# Redesigning a nanobody against a SET domain methyltransferase

The target is a SET domain-containing protein-lysine N-methyltransferase from Mesorhizobium sp.

Target sequence: MTDRIFDRCNAVYVKNVRCKGRGVFANVPFKVGDVIDRAPTWAFEGDEATILNRTGLIEYYFVRDDLQREGNNRVVGYVVFGFISLVNHSSNPNAETIWTDGEAGAWASIVAIKDIMVDEEITHRYKNIPDYPSKVKFIE

Starting nanobody, numbered sequentially: QVQLQESGGGLVQAGGSLRLSCAASGSGVRINIMTWYRQAPGKQREWVATMFTNIENEYASSVEGRFTLSRDNAKNTVYLQMNSLKPEDTAVYYCNLLYNGKSYWGQGTQVTVSS

Backbone model:
């Protein structure tokens, strides 16, 4: 078994983006299919969503729209503990947030869908926008 | 459209080995993130291992050190080498591809480990 230590530190950085708040930027180049960041999540259900929607977290949590999601009263959203939560929306993104399973439940991964150069802002497309509360910001 | 085909399952004695294959087909499809799951009768589907393009592969603690992921990009195929098999590894093994925002599943391949 190899003892390789995989170091992803300093692959991205955060800075203010005029009129958008913070954004996430490439500090190294990425090729299509590269994982830019991976982060653990905390899942929450409808009762918790009612409370969270009254807090600043409404701007940072995610809704999944994958084939395993059933239209029931279980999980309605995820808090992602990583840079993915700071990635801005674009209708023409260079990355995509996807959900992967792991030992302790769901992880969010953001994956390049175009080649990304150093200092380019990383963006993804929000899904399920019609299901979001009206206060959730949608910034191109 | 994207299709996945698992193969390589079978009956094996405890302590033996099998290599599962998951071949992806479809116009322009590339293996970005490929995950193996397994499901034993009467149990929930269990995550086994995930292959990434540019970071270390990940394994469930129950299989780490015994199972190894590899890939053949020319064949668009991911392999799961399963060594030191135990009766507890008996399950239907499924591969899952995350591609262009969609999740694709194979039909599954049966692995049976006799004691």
């Amino acid at each position: 078994m190899t003892d390789r230590i995989f170091d992803r530190c300093n692959a991205v950085y955060v800075k203010n983006v005029r009129c958008k708040g913070r954004g996430v930027f490439a500090n190294v180049p990425f090729k299509v299919g590269d994982v830019i960041d991976r982060a653990p999540t905390w899942a929450f259900e409808g009762d918790e969503a009612t409370i969270l929607n009254r807090t600043g977290l409404i701007e940072y949590y995610f809704v999944r729209d994958d084939l395993q999601r059933e239209g029931n009263n279980r999980v309605v959203g995820y808090v992602v503990f990583g840079f993915i939560s700071l990635v801005n929306h674009s209708s023409n993104p260079n990355a995509e947030t996807i959900w992967t399973d792991g030992e302790a439940g769901a992880w969010a991964s953001i994956v390049a869908i175009k080649d990304i150069m150093v200092d380019e802002e990383i963006t993804h497309r929000y899904k399920n926008i019609p299901d979001y509360p009206s206060k959730v910001k949608f910034i191109e | 459209q994207v299709q996945l085909q698992e193969s390589g399952g079978g009956l094996v004695q405890a302590g033996g080995s099998l290599r599962l294959s998951c071949a992806a087909s479809g116009s322009g499809v590339r293996i970005n993130i490929m995950t193996w799951y397994r499901q034993a009768p009467g149990k929930q589907r269990e995550w086994v291992a995930t292959m990434f393009t540019n970071i270390e592969n990940e394994y469930a603690s129950s299989v780490e050190g015994r199972f190894t992921l590899s890939r053949d990009n020319a064949k668009n195929t991911v392999y799961l080498q399963m060594n030191s098999l135990k009766p507890e590894d008996t399950a239907v093994y499924y591969c899952n591809l995350l591609y262009n925002g969609k999740s694709y599943w194979g039909q599954g391949t049966q692995v049976t480990v006799s004691s």

All structures and outcomes here are computed, by modelling each complex and scoring its interface, rather than measured.

## 1. T53S + I55T

Problem: In the binder's CDR2, Thr53 hydrogen-bonds to the backbone of target Gly33, and Ile55 rests against target Arg8 and Val35. What happens when both shrink?

Solution: Predicted affinity decreases, so the starting nanobody remains the baseline. The complex cannot be modelled reliably. Lost nonpolar surface at either position may be responsible.

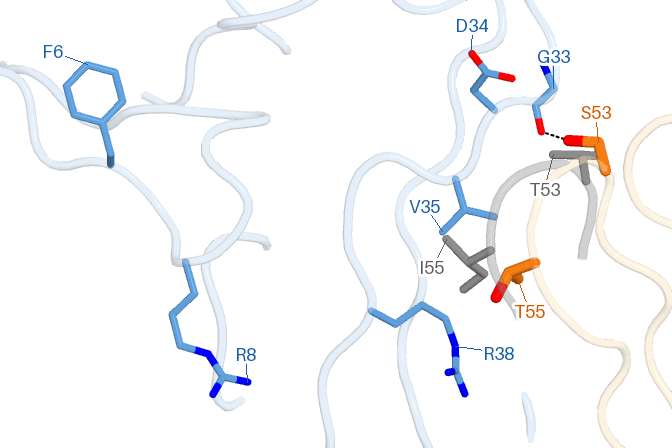
T53S + I55T near target Arg8, Gly33 and Val35, with old side chains gray, new ones orange and target residues blue. These views use one predicted model apiece and draw its polar contacts as dashes; a bond that most other predictions lack is treated as absent in the text.

## 2. N32Y + Y99K

Problem: Binder Asn32 in CDR1 grazes target Gly33, while Tyr99 in CDR3 has no lasting contact. How do tyrosine and lysine fare in their places?

Solution: This design is superior by the score and becomes the baseline. Tyr32 lies against target Val32 and Gly33, while Lys99 finds no steady partner. The ring's broader contact is a plausible cause, though neither change is tested alone.

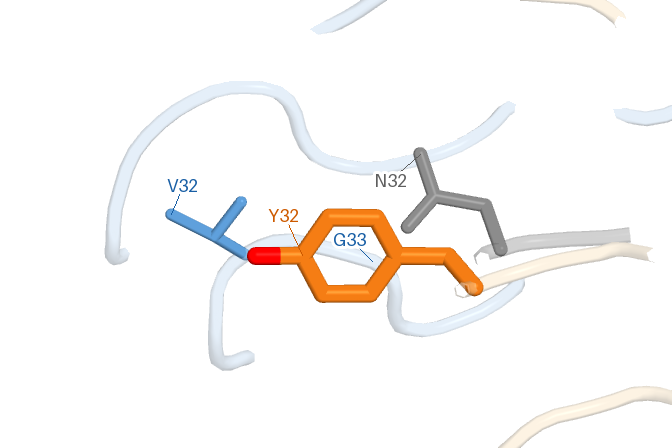
N32Y beside target Val32 and Gly33.

## 3. Y32M + G101R

Problem: Binder Tyr32 covers target Val32 and Gly33, and the backbone of CDR3's Gly101 hydrogen-bonds to target Glu96. Do long, flexible side chains suit these sites?

Solution: The pair is predicted to impair binding and is dropped. With no dependable binding arrangement to inspect, the lost ring and crowding by arginine both remain possible causes.

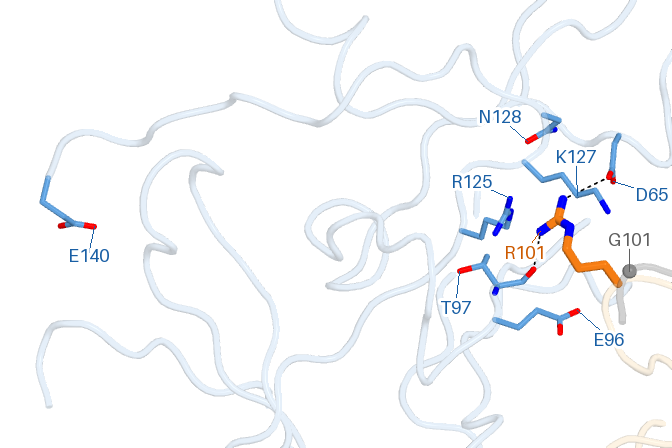
G101R near target Asp65, Glu96 and Glu140.

## 4. F52T + L98P

Problem: The binder's Phe52 in CDR2 touches target Val35 and Arg38, and its Leu98 in CDR3 meets target Ile98. What do threonine and proline do here?

Solution: Predicted affinity is about the same, and the baseline stays. Thr52 keeps only Val35, and Pro98 still meets Ile98. Binder Ile55 now reaches target Arg38, and binder Tyr32 reaches target Val111, perhaps compensating for the missing ring.

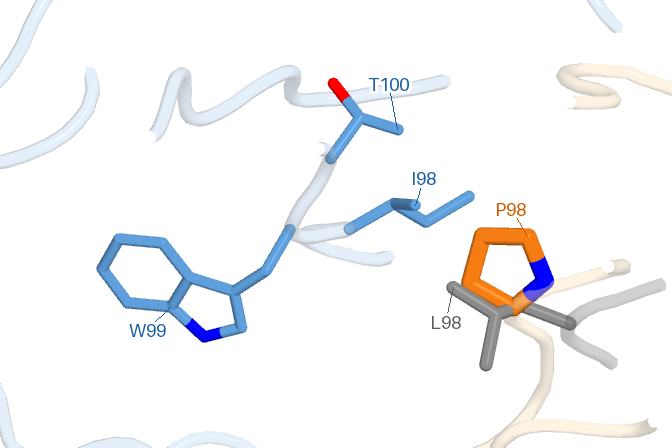
L98P beside target Ile98, Trp99 and Thr100.

## 5. L98I

Problem: Binder Leu98 sits against Ile98 on a target strand. Does moving the branch in its side chain matter?

Solution: Predicted affinity increases, and the change is kept. The new isoleucine touches the same target residue, so the contacts do not explain the gain.

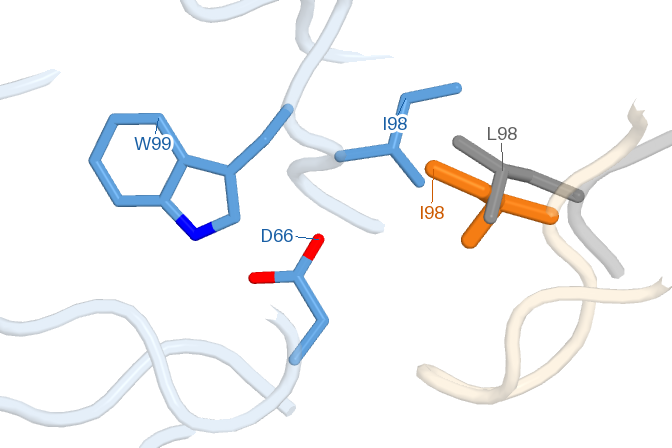
L98I near target Asp66, Ile98 and Trp99.

## 6. N54L

Problem: Binder Asn54 in CDR2 contacts target Asp34 and Val35 and hydrogen-bonds to the Val35 backbone. What if a similarly sized nonpolar residue replaces it?

Solution: The predicted loss is large, and Asn54 stays. The model cannot settle on a placement for the nanobody. Leucine's side chain cannot hydrogen-bond, which suggests that the amide anchors CDR2 to this target loop.

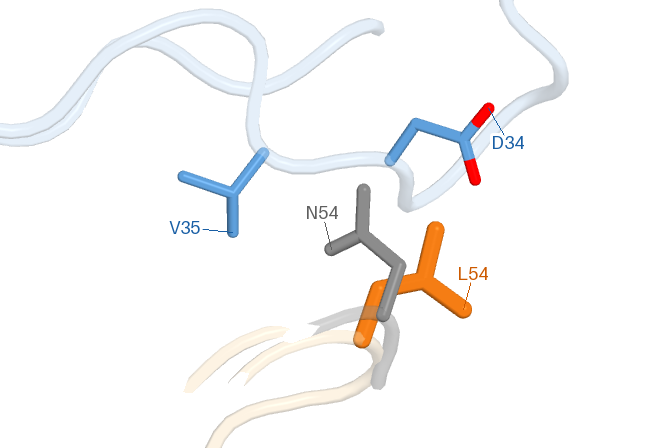
N54L beside target Asp34 and Val35.

## 7. I33V + I98Q

Problem: Binder Ile33 in CDR1 and binder Ile98 both lean on the target's Ile98. What follows from trimming one and making the other polar?

Solution: A predicted gain makes this the baseline. Both residues keep that contact. Gln98 also reaches target Asp66 and Trp99 and hydrogen-bonds to the Trp99 backbone, while binder Gly101 loses its bond to target Glu96. Glutamine may help by pairing with exposed strand backbone, but Val33 could contribute too.

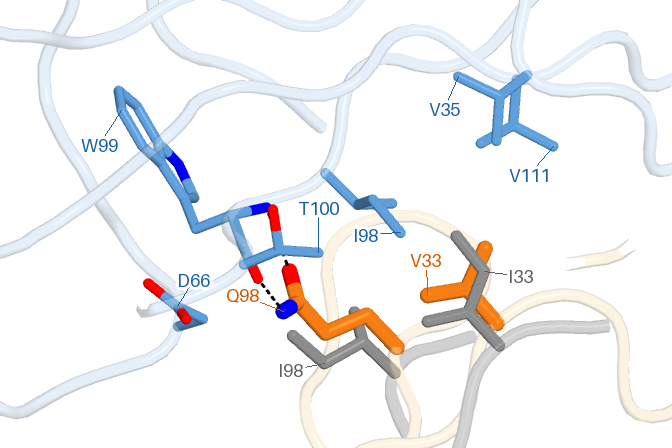
I33V + I98Q near target Asp66, Ile98 and Trp99.

## 8. Y32T + S103R

Problem: Binder Tyr32 spans target Val32 and Gly33, and CDR3's Ser103 touches target Asp66. How does removing a ring while adding a positive charge play out?

Solution: The design is inferior by the score and is set aside. Arg103 forms salt bridges with target Asp66 and Glu70 and bonds to the Trp99 backbone, but lies near target Arg64. Thr32 loses target Val32, and binder Tyr37 no longer rests on target Asp101. Lost packing and charge repulsion may outweigh the new bonds.

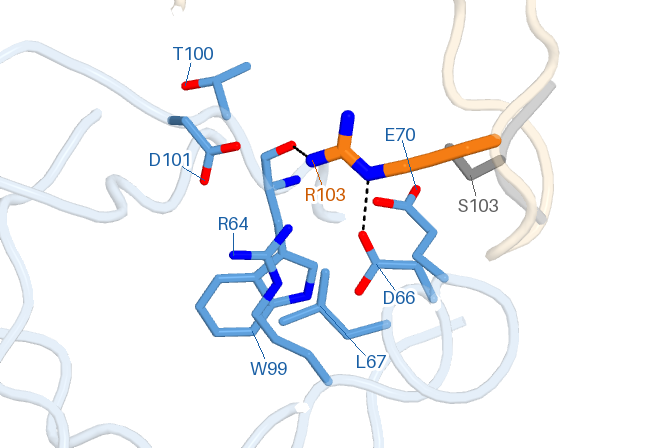
S103R among target Arg64, Asp66, Glu70 and Trp99.

## 9. T53D + N54L

Problem: Binder Thr53 and Asn54 hydrogen-bond to the target backbone at Gly33 and Val35. What is the effect of aspartate and leucine together?

Solution: Predicted affinity decreases sharply, and the baseline holds. No trustworthy pose emerges. N54L alone already causes a large predicted loss, so aspartate's share is unknown.

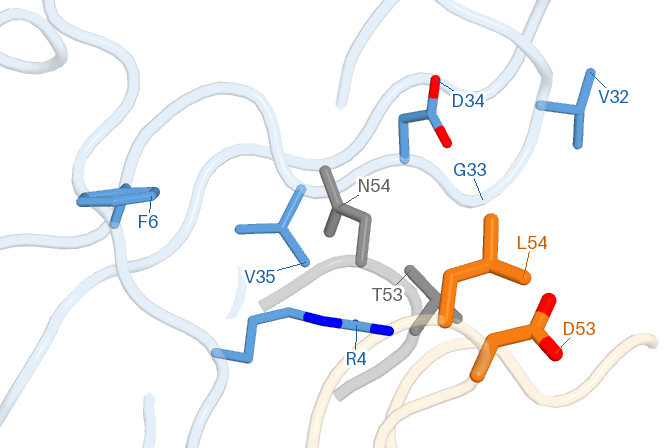
T53D + N54L near target Gly33, Asp34 and Val35.

## 10. N54Y + Y59K

Problem: Binder Asn54 holds target Asp34 and Val35, while CDR2's Tyr59 only brushes target Glu103. How do tyrosine and lysine compare?

Solution: They are predicted to impair binding severely and are discarded. The nanobody shifts, with Tyr54 on target Gly33 and Lys59 lacking a stable contact. Binder Phe52 leaves target Val35, and binder Thr53 loses its hold on Gly33. The ring probably cannot fit where the amide does.

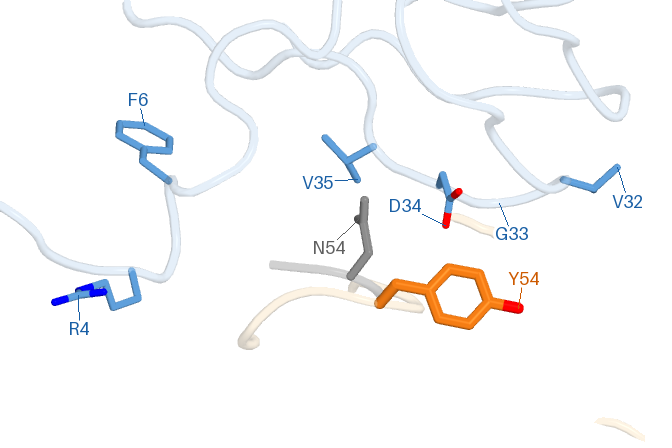
N54Y beside target Gly33, Asp34 and Val35.

## 11. Y32T + T53F

Problem: Binder Tyr32 touches target Val32 and Gly33, and binder Thr53 bonds to the Gly33 backbone. What if the aromatic ring sits at 53 instead of 32?

Solution: The result is a predicted loss, leaving the baseline in place. Both new residues touch Gly33, but the Val32 contact and the hydrogen bond disappear. Either could account for the decline.

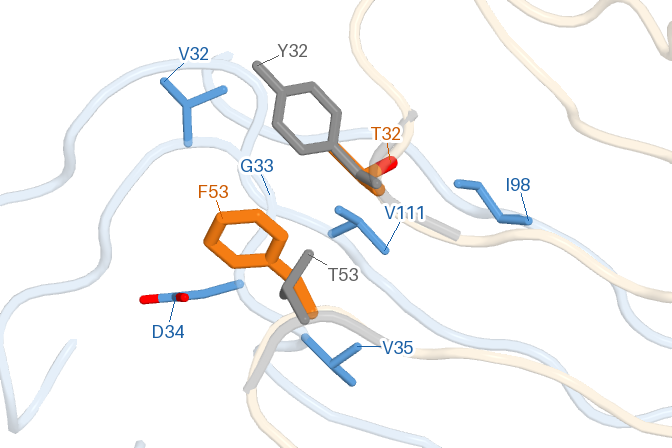
Y32T + T53F around target Val32 and Gly33.

## 12. F52N + Q98F

Problem: Binder Phe52 lies on target Val35 and Arg38. Binder Gln98 contacts target Asp66, Ile98 and Trp99, bonding to the Trp99 backbone. Can ring and amide trade places?

Solution: This design is far inferior by the score and is not kept. Asn52 hardly reaches Val35, and Phe98 keeps its neighbours without the hydrogen bond. These losses seem to outweigh added contacts from binder Glu58 and Gly101 to target Arg38 and Glu96, respectively.

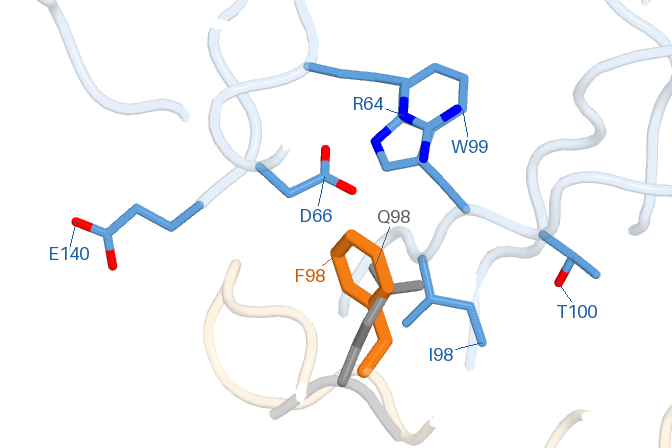
Q98F near target Asp66, Ile98 and Trp99.

## 13. F52D + N100K

Problem: Binder Phe52 meets target Val35 and Arg38, and the backbone of CDR3's Asn100 bonds to target Glu96. What comes of offering Arg38 and Glu96 oppositely charged partners?

Solution: A large predicted loss leaves the baseline unchanged. The binding geometry is uncertain, but a carboxylate is probably a poor neighbour for nonpolar Val35. Lysine's effect cannot be separated.

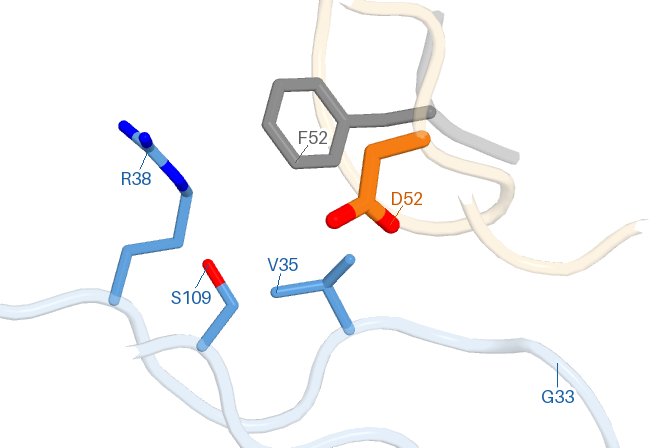
F52D, laid onto the baseline's pose, near target Val35 and Arg38.

## 14. N54W + S103H

Problem: Binder Asn54 engages target Asp34 and Val35, and binder Ser103 touches target Asp66. How do aromatic side chains do at both sites?

Solution: Predicted affinity decreases steeply, and neither change is retained. There is no reliable model of the complex. As with leucine and tyrosine at 54, losing the amide is the likely cause, although histidine may contribute.

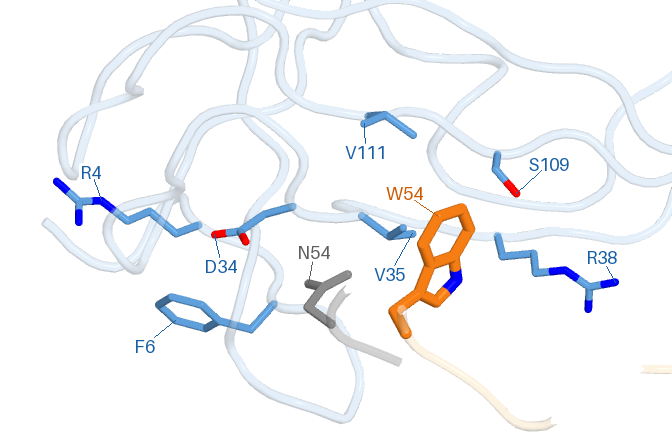
N54W near target Phe6, Asp34 and Val35.

## 15. Y32K + G101N

Problem: Binder Tyr32 covers target Val32 and Gly33, while binder Gly101 now only skims target Asp65, Glu96 and Glu140. What do lysine and asparagine bring?

Solution: They are predicted to impair binding, so the baseline stands. Lys32 touches target Gly33 and Val111, and Asn101 meets target Lys127. These contacts may not make up for losing the ring against Val32.

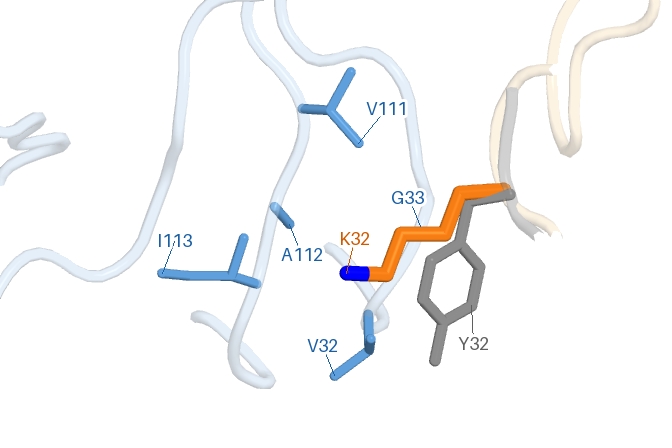
Y32K near target Val32, Gly33 and Val111.

## What this target wants from a binder

Design 7 is the best overall, carrying N32Y + I33V + L98Q + Y99K relative to the start. It is far superior to the start by the score, and its interface is predicted with moderate confidence.

Final sequence: QVQLQESGGGLVQAGGSLRLSCAASGSGVRIYVMTWYRQAPGKQREWVATMFTNIENEYASSVEGRFTLSRDNAKNTVYLQMNSLKPEDTAVYYCNLQKNGKSYWGQGTQVTVSS

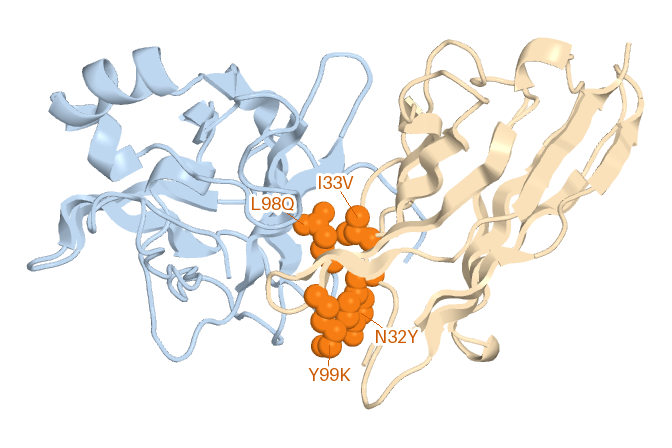
The final complex, with the target pale blue, the binder pale orange and side chains that differ from the start as orange spheres.

The predictions favor polar binder side chains that hydrogen-bond to the target's backbone: Asn54 to Val35 most clearly, then Thr53 to Gly33 and Gln98 to Trp99. They also favor tyrosine at binder position 32, against target Val32, and some nonpolar surface at 52, against target Val35. Apart from Asn54, these preferences rest on paired changes.

The binder's untested contacts complete the modelled interface: Tyr37, Trp47 and Ser61 meet the target stretch from Asp101 to Glu103, and Glu58 forms a salt bridge with target Arg38.

The predictions disfavor nonpolar or bulky residues at binder position 54, asparagine or aspartate at 52, and designs that give up Tyr32 or Thr53. New salt bridges elsewhere need not repay lost packing.